The target is a bacterial ribbon-helix-helix protein of the CopG family.

Target sequence: MATLSTPKQATSIKLSIDTKKAIEHLAEQENRSVHYMLVTAIEEFVTRKQEEAEYQEYIKNRVLASEKRLYEQGADNLTSEQVRNNVKQFLLTIK

Starting minibinder: SEQEAAEDIVEAIYSPPGKNLSSESLLRILKSLRAFVESSEELSEEFRKLLLEVIDVLEEVLRSQ

Predicted complex (target, then binder):
């Protein structure tokens, strides 16, 4: 079986004194190193940002497709109040 | 219809394939979508107004949770 390689590079960061003390306290509470806490927090942030970017692209494509379909099927000329009420009612149905 | 278009957008935002997003993540996505809708040259003015109303309602619902 091939050994997986995970290249790593060193990066230095400076934290405010209050932030460093807080992360040290959290690490102690969880029986983890400060390094572990920081790496985990950064990796979770990166993952979340990548997921959000993928969803933003997906939604943009859905918006453009929805406008094309609307033109092909005709508009209703709904008022702002009708749109708001319809959206709120629809949200109750998609749980 | 406009109602169907609004429902498509709500469904796309609330039920993305393979993911459950927190309210905070959804609000960030809505902020990005609003910027796109406000600046897009491809959207008709009528559809832009519809989308902005949908975004407004979704933000209100998410912030009330």
């Amino acid at each position: 079986m091939a050994t997986l390689s995970t290249p790593k590079q060193a990066t230095s960061i400076k934290l405010s004194i209050d932030t460093k003390k807080a992360i040290e306290h959290l690490a102690e509470q969880e029986n983890r190193s400060v390094h572990y806490m920081l790496v985990t927090a950064i990796e979770e942030f990166v993952t979340r940002k990548q997921e959000e970017a993928e969803y933003q692209e997906y939604i943009k494509n859905r918006v453009l497709a929805s406008e094309k379909r609307l033109y092909e099927q005709g508009a209703d000329n709904l008022t702002s109040e009708q749109v708001r009420n319809n959206v709120k009612q629809f949200l109750l149905t998609i749980k | 219809s406009e109602q169907e278009a609004a429902e498509d957008i709500v469904e796309a935002i609330y039920s993305p394939p393979g993911k459950n997003l927190s309210s905070e993540s959804l609000l960030r996505i809505l902020k990005s979508l609003r910027a796109f809708v406000e600046s897009s040259e491809e959207l008709s003015e009528e559809f832009r107004k519809l989308l902005l109303e949908v975004i407004d309602v979704l933000e209100e619902v998410l912030r009330s949770q």

Every structure and outcome here comes from a computer prediction, and none has been tested in the lab.

## Step 1: E60→R

We begin in the binder's third helix with E60→R. The glutamate forms a salt bridge with the target's R84.

Predicted affinity is lower, so the starting sequence remains our working design. The new arginine puts a positive charge beside R84, and trading attraction for repulsion probably explains the loss, even though the binder's E53 picks up a salt bridge to R84.

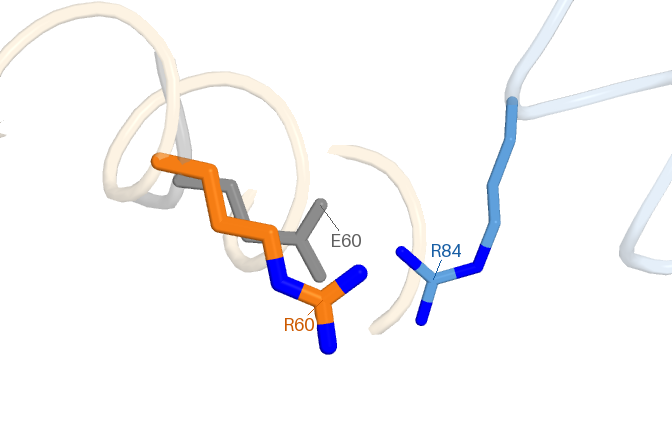
E60→R beside the target's R84, with the old side chain in gray, the new one in orange and target residues in blue. Here and below, any dashes link polar atoms that lie close in one sampled model; the discussion ignores those that don't recur across predictions.

## Step 2: V61→I

One position along, V61→I enlarges a valine that rests against the target's L91.

The modelled interaction is essentially unchanged, and we keep valine. Isoleucine only grazes the target's K88 and L91, so its extra carbon seems to find nothing useful to fill.

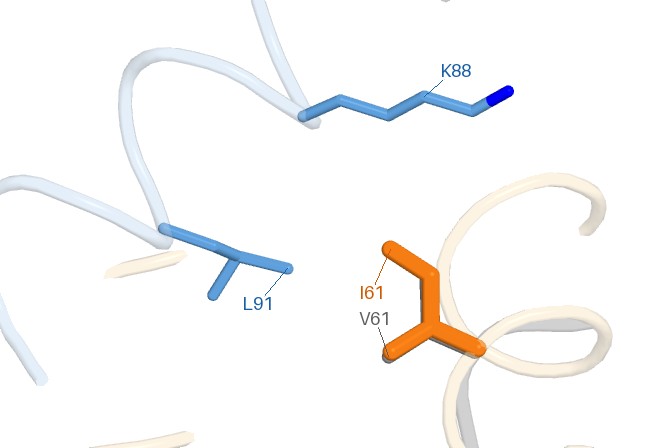
V61→I with the target's K88 and L91.

## Step 3: I13→V

In the binder's first helix, I13→V shortens a side chain that lies against the target's I59.

This scores level with the working design and is not adopted. Valine hardly reaches I59, which suggests that a snug fit at this particular spot matters little.

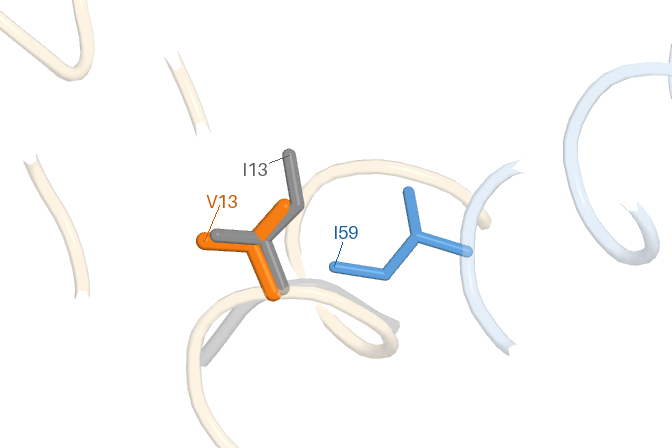
I13→V with the target's I59.

## Step 4: K19→R

The mutation K19→R falls in the loop after the first helix, where the lysine makes a salt bridge with the target's E51.

Predicted affinity stays about where it was, and lysine stays too. Arginine keeps the charge but loses the bridge, just brushing the target's Y55. Charge pairs exposed to water often contribute little, and this may be one of them.

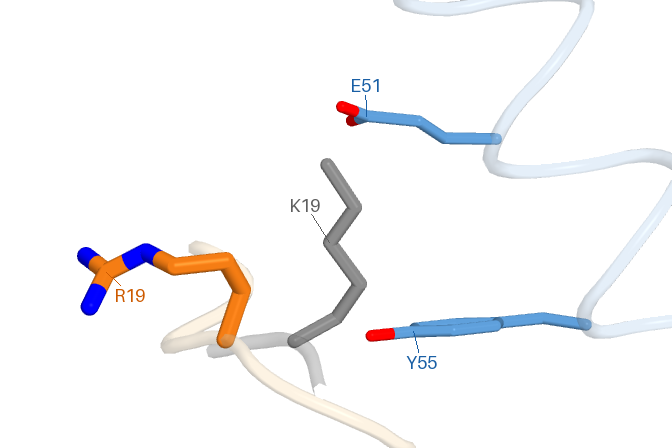
K19→R with the target's E51 and Y55.

## Step 5: L51→W

Back in the third helix, L51→W replaces a leucine that touches the target's V63.

The mutant is expected to be a stronger binder, and it becomes the working design. Tryptophan keeps V63, extends to the target's S66 and E67, and hydrogen-bonds to E67. Its broad ring system probably covers a stretch of helix that leucine could not span, while the ring NH offers a partner to the glutamate.

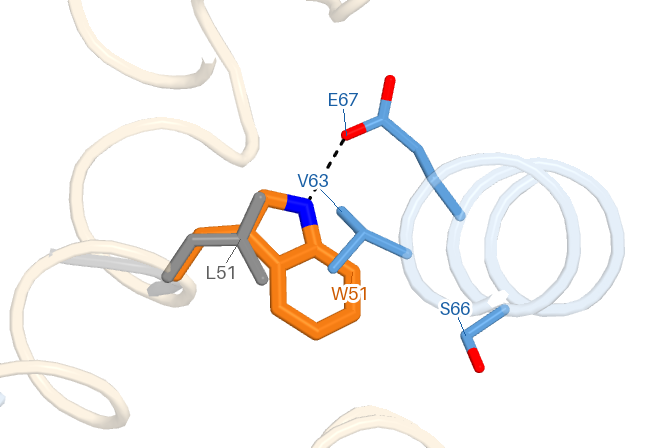
L51→W with the target's V63, S66 and E67.

## Step 6: A12→L

Now consider A12→L in the first helix. The alanine sits against the target's R62 and makes a backbone hydrogen bond to the target's Y55.

The modelled interaction gets much weaker, so alanine stays. Leucine retains the hydrogen bond and leans on the target's Y55, Y58 and I59, but leaves R62. The binder's D8 also loses its backbone bond to R62. In this setting the larger side chain may unsettle the helix, though the contacts do not explain so large a drop.

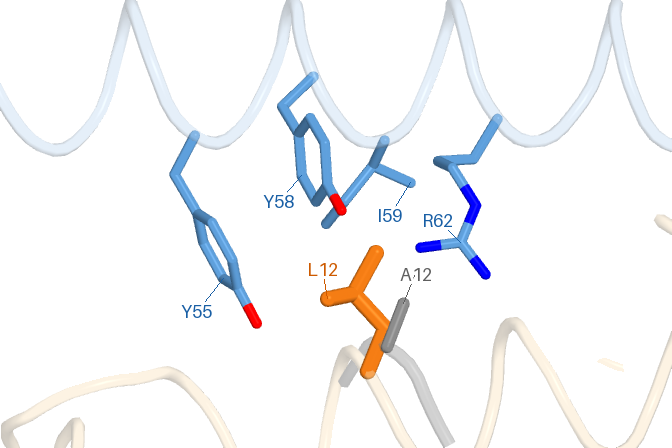
A12→L with the target's Y55, Y58, I59 and R62.

## Step 7: L43→I

In the loop before the third helix, L43→I reshapes a leucine nestled against the target's V63, L64 and E67.

The mutation is computed to be unfavorable and is set aside. Isoleucine loses V63 and only skims L64 and E67. The two side chains are the same size, so shape is the likely cause: isoleucine branches next to the backbone, while leucine carries its bulk farther out.

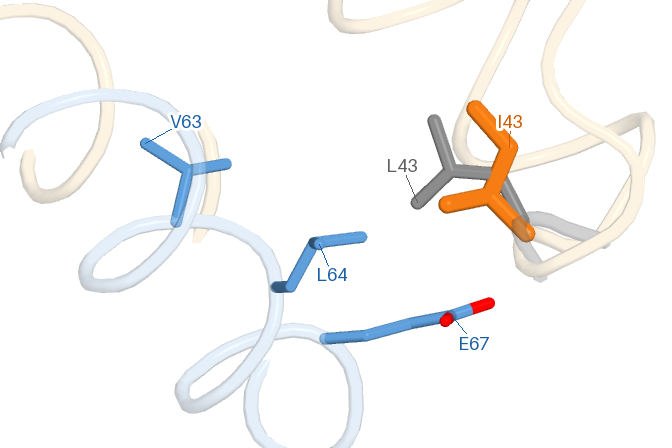
L43→I with the target's V63, L64 and E67.

## Step 8: F47→V

Early in the third helix we have F47→V. The phenylalanine lies among the target's E67, L70, Y71 and A75.

This variant scores below the working design, and we drop it. Valine reaches only E67. Removing the ring presumably leaves the largely nonpolar patch around L70 and Y71 poorly covered.

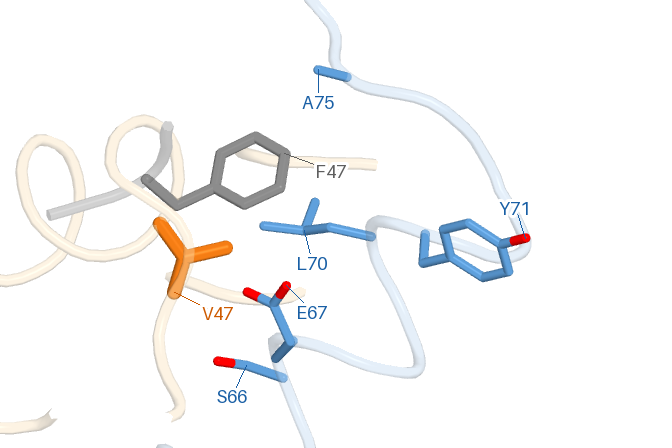
F47→V with the target's S66, E67, L70, Y71 and A75.

## Step 9: F47→H

At the same position, F47→H again replaces the phenyl ring that contacts the target's E67, L70, Y71 and A75.

Predicted affinity hardly moves, and phenylalanine is retained. Histidine gives up A75 but still meets E67, L70 and Y71, adding a hydrogen bond to E67. Taken with valine, this suggests that the site needs a ring's reach and can accept some polarity.

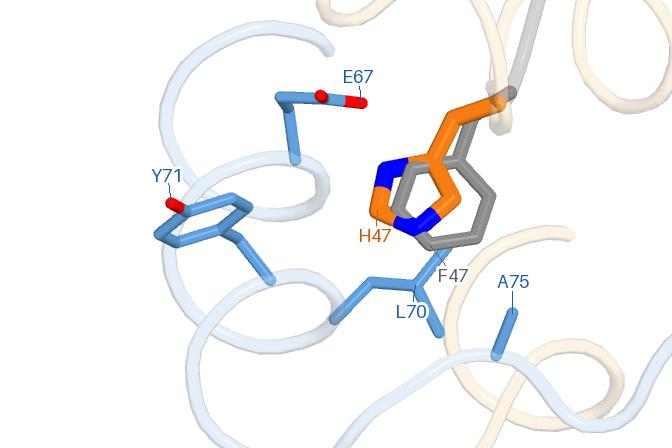
F47→H with the target's E67, L70, Y71 and A75.

## Step 10: E53→N

Farther along that helix, E53→N removes a glutamate that touches the target's S80, V83 and R84 and forms a salt bridge with R84.

The result is a computed tie, so the working design is unchanged. Asparagine contacts just S80, with a hydrogen bond. That bond may offset the lost bridge, or the binder's E60 may already give R84 the partner it needs.

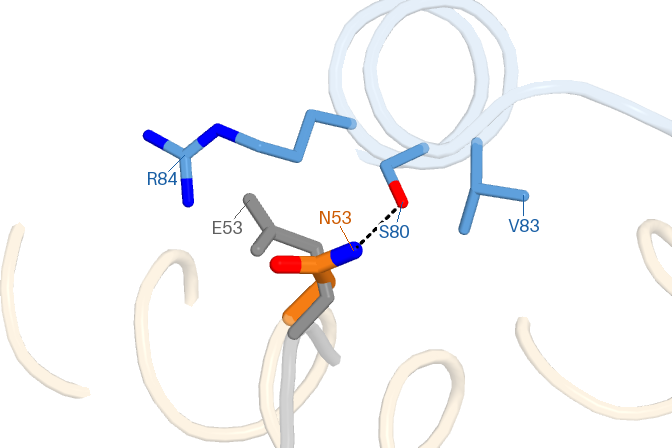
E53→N with the target's S80, V83 and R84.

## Step 11: D56→P

The mutation D56→P sits within the third helix, at an aspartate that has only a glancing contact with the target's R84.

We get what is expected to be a far weaker binder, and discard it. Proline makes no lasting contact with the target, but the damage probably arises within the binder. Lacking a backbone NH, proline tends to kink a helix, and this helix presents much of the binding surface.

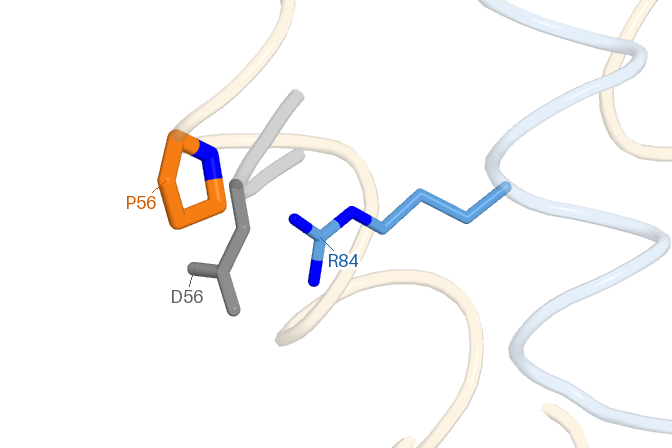
D56→P with the target's R84.

## Step 12: W51→Y

With W51→Y we revisit the tryptophan that spans the target's V63, S66 and E67 and hydrogen-bonds to E67.

Predicted affinity falls sharply, and tryptophan keeps its place. Tyrosine touches only V63, as the original leucine did. An aromatic ring alone is apparently insufficient here; tryptophan's wider surface and the placement of its NH may both matter.

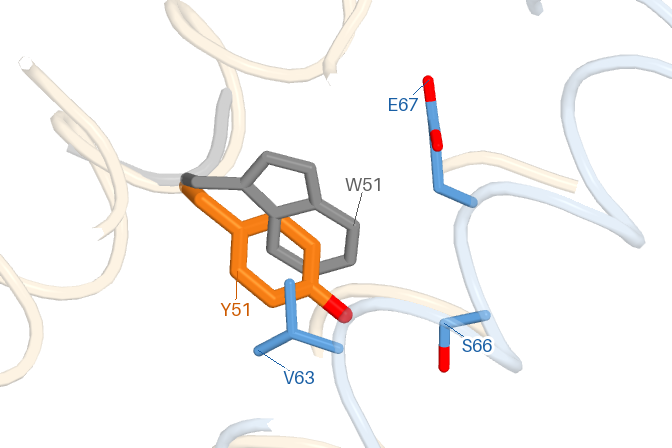
W51→Y with the target's V63, S66 and E67.

## Step 13: A12→V

Next is A12→V, at the alanine that touches the target's R62 and bonds through its backbone to the target's Y55.

The modelled interaction gets weaker, so we stay with alanine. Valine keeps the hydrogen bond and meets the target's Y55 and Y58. As in step 6, it leaves R62, and the binder's D8 loses its backbone bond there. Added bulk in this setting seems to come at the expense of the fit around R62.

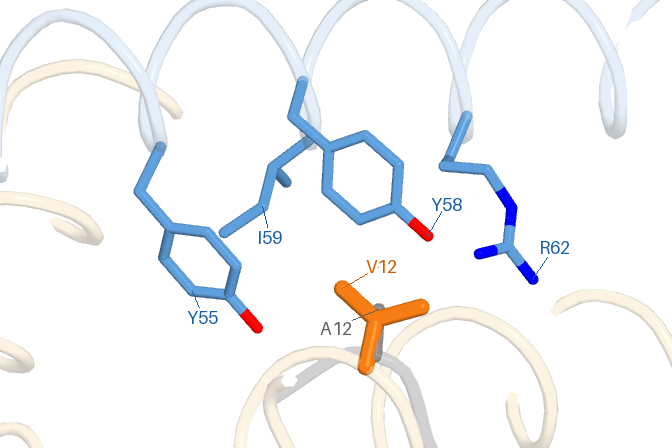
A12→V with the target's Y55, Y58, I59 and R62.

## Step 14: L21→F

In the loop between the first two helices, L21→F replaces a leucine resting on the target's Y55.

The mutation is computed to be favorable, and it joins W51 in the working design. Phenylalanine holds on to Y55 and also reaches the target's E51 and E52. Its flat ring likely suits both the tyrosine and the nonpolar stems of the glutamates, seating the loop more fully.

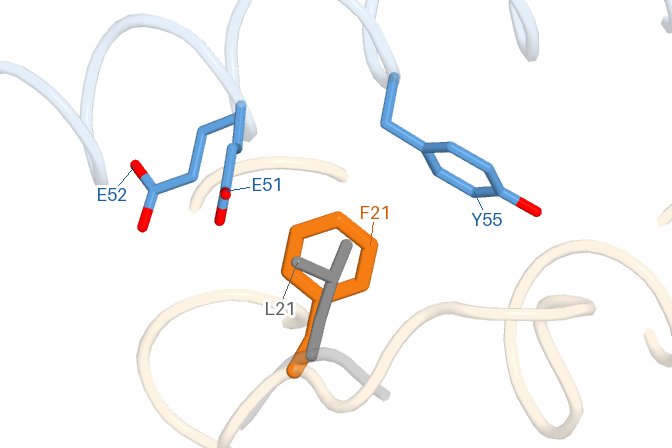
L21→F with the target's E51, E52 and Y55.

## Step 15: V57→I

Returning to the third helix, V57→I enlarges a valine that contacts the target's R84, V87 and K88.

It scores on a par with the working design, and valine remains. Isoleucine keeps R84 and V87 but loses K88, while the binder's L58 and V61 slip away from the target's L91. The extra bulk appears to rearrange the packing without improving it.

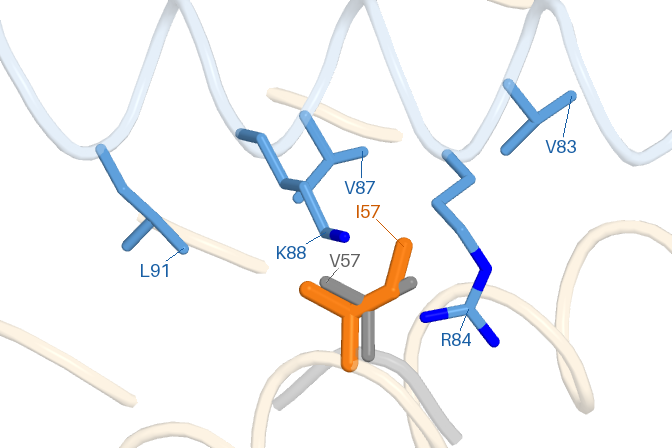
V57→I with the target's V83, R84, V87, K88 and L91.

## Step 16: E46→F

Near the start of the same helix, E46→F changes a glutamate that scarcely meets the target's A75.

Predicted affinity is lower, and the mutation is left behind. Phenylalanine does settle against the target's A75 and N77, but other contacts disappear, including the one between the binder's L43 and the target's V63. A bulky ring against this fairly polar loop may disturb more than it adds.

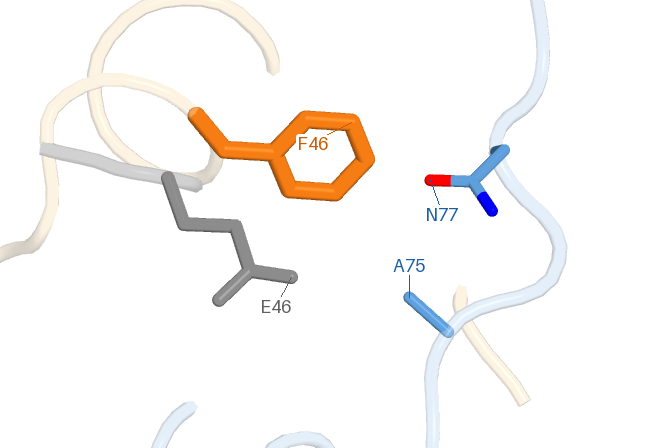
E46→F with the target's A75 and N77.

## Step 17: E2→D

At the binder's N-terminus, E2→D shortens a glutamate that touches the target's L70, A75, D76 and L78. It also hydrogen-bonds to the target's backbone from D76 to L78, despite sharing D76's negative charge.

The modelled interaction is much the same, so we keep glutamate. Aspartate loses L70 and A75 but preserves the hydrogen bonds. Those bonds probably matter more than side-chain length.

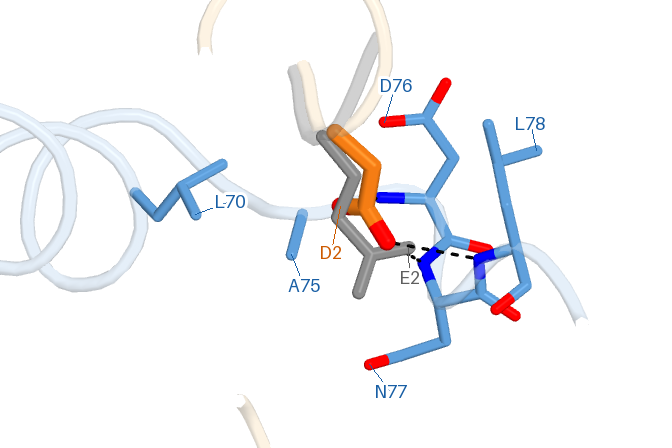
E2→D with the target's L70, A75, D76, N77 and L78.

## Step 18: A12→L

We come back to A12→L, now with F21 in the binder. The alanine still touches the target's R62 and makes its backbone hydrogen bond to the target's Y55.

This time the mutant scores above the working design and replaces it. Leucine keeps the hydrogen bond and lies against the target's Y58, I59 and R62, whereas in step 6 it leaned on Y55 and left R62.

The only sequence difference between the two attempts is L21→F. Perhaps phenylalanine, itself against Y55, lets leucine settle differently and bury nonpolar surface while staying with R62. That mechanism is an inference, but it shows why a mutation must be judged in its surroundings.

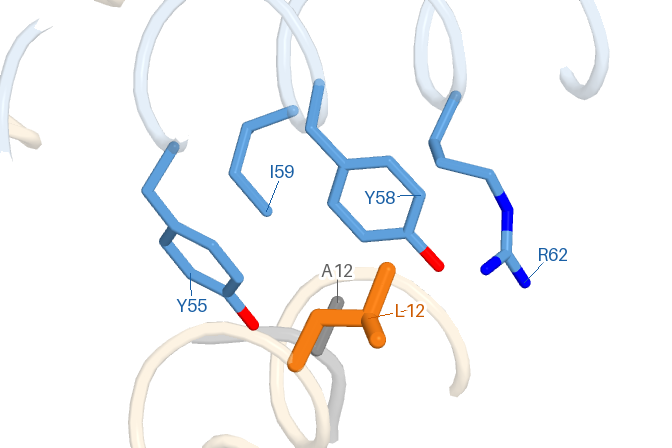
A12→L with the target's Y55, Y58, I59 and R62.

## Step 19: F21→Y

The mutation F21→Y adds a hydroxyl to the binder ring that lies across the target's E51, E52 and Y55.

It is computed to be strongly unfavorable, and phenylalanine stays. Tyrosine retains only Y55, and the binder's nearby S25 no longer rests against E52. The hydroxyl may not fit where the phenyl ring sat, forcing the ring away from the glutamates.

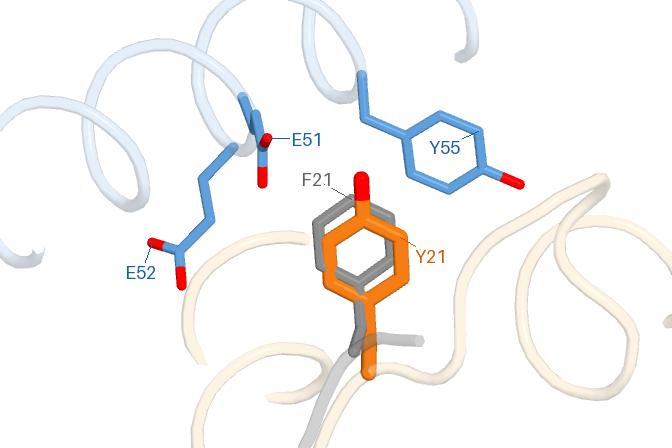
F21→Y with the target's E51, E52 and Y55.

## The resulting design

The best design carries A12→L + L21→F + L51→W. It is expected to be a much stronger binder than the starting sequence, and its interface is predicted with confidence.

Final sequence: SEQEAAEDIVELIYSPPGKNFSSESLLRILKSLRAFVESSEELSEEFRKLWLEVIDVLEEVLRSQ

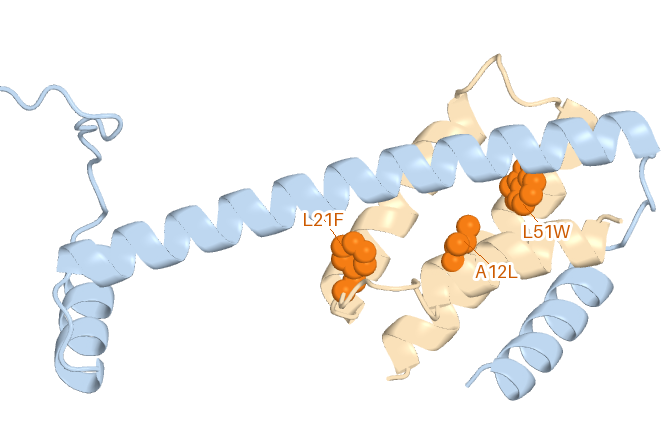
The whole final complex, with the target in pale blue, the binder in pale orange and the side chains that differ from the start as orange spheres.

## What this target wants

The predictions favor broad, well-fitted side chains along the target's helix from E51 to Y71. They prefer tryptophan at binder position 51, across the target's V63, S66 and E67, and phenylalanine at 21, across the target's E51, E52 and Y55. Tyrosine substitutes poorly at both. Leucine at binder position 12 is favored against the target's Y58, I59 and R62, but here only with F21 present.

They also favor keeping the binder's L43 and a ring at 47, either phenylalanine or histidine. Acidic side chains suit binder position 60, facing the target's R84, and position 2, against the backbone of the target's D76 to L78 loop. The modest changes tried at binder positions 13, 19, 53, 57 and 61 make little computed difference.

What the predictions discourage is a positive charge at binder position 60, proline within the third helix, a bulky ring at 46, isoleucine at 43 and valine at 47. Extra bulk is favored only where both the target's surface and the neighboring binder residues accommodate it.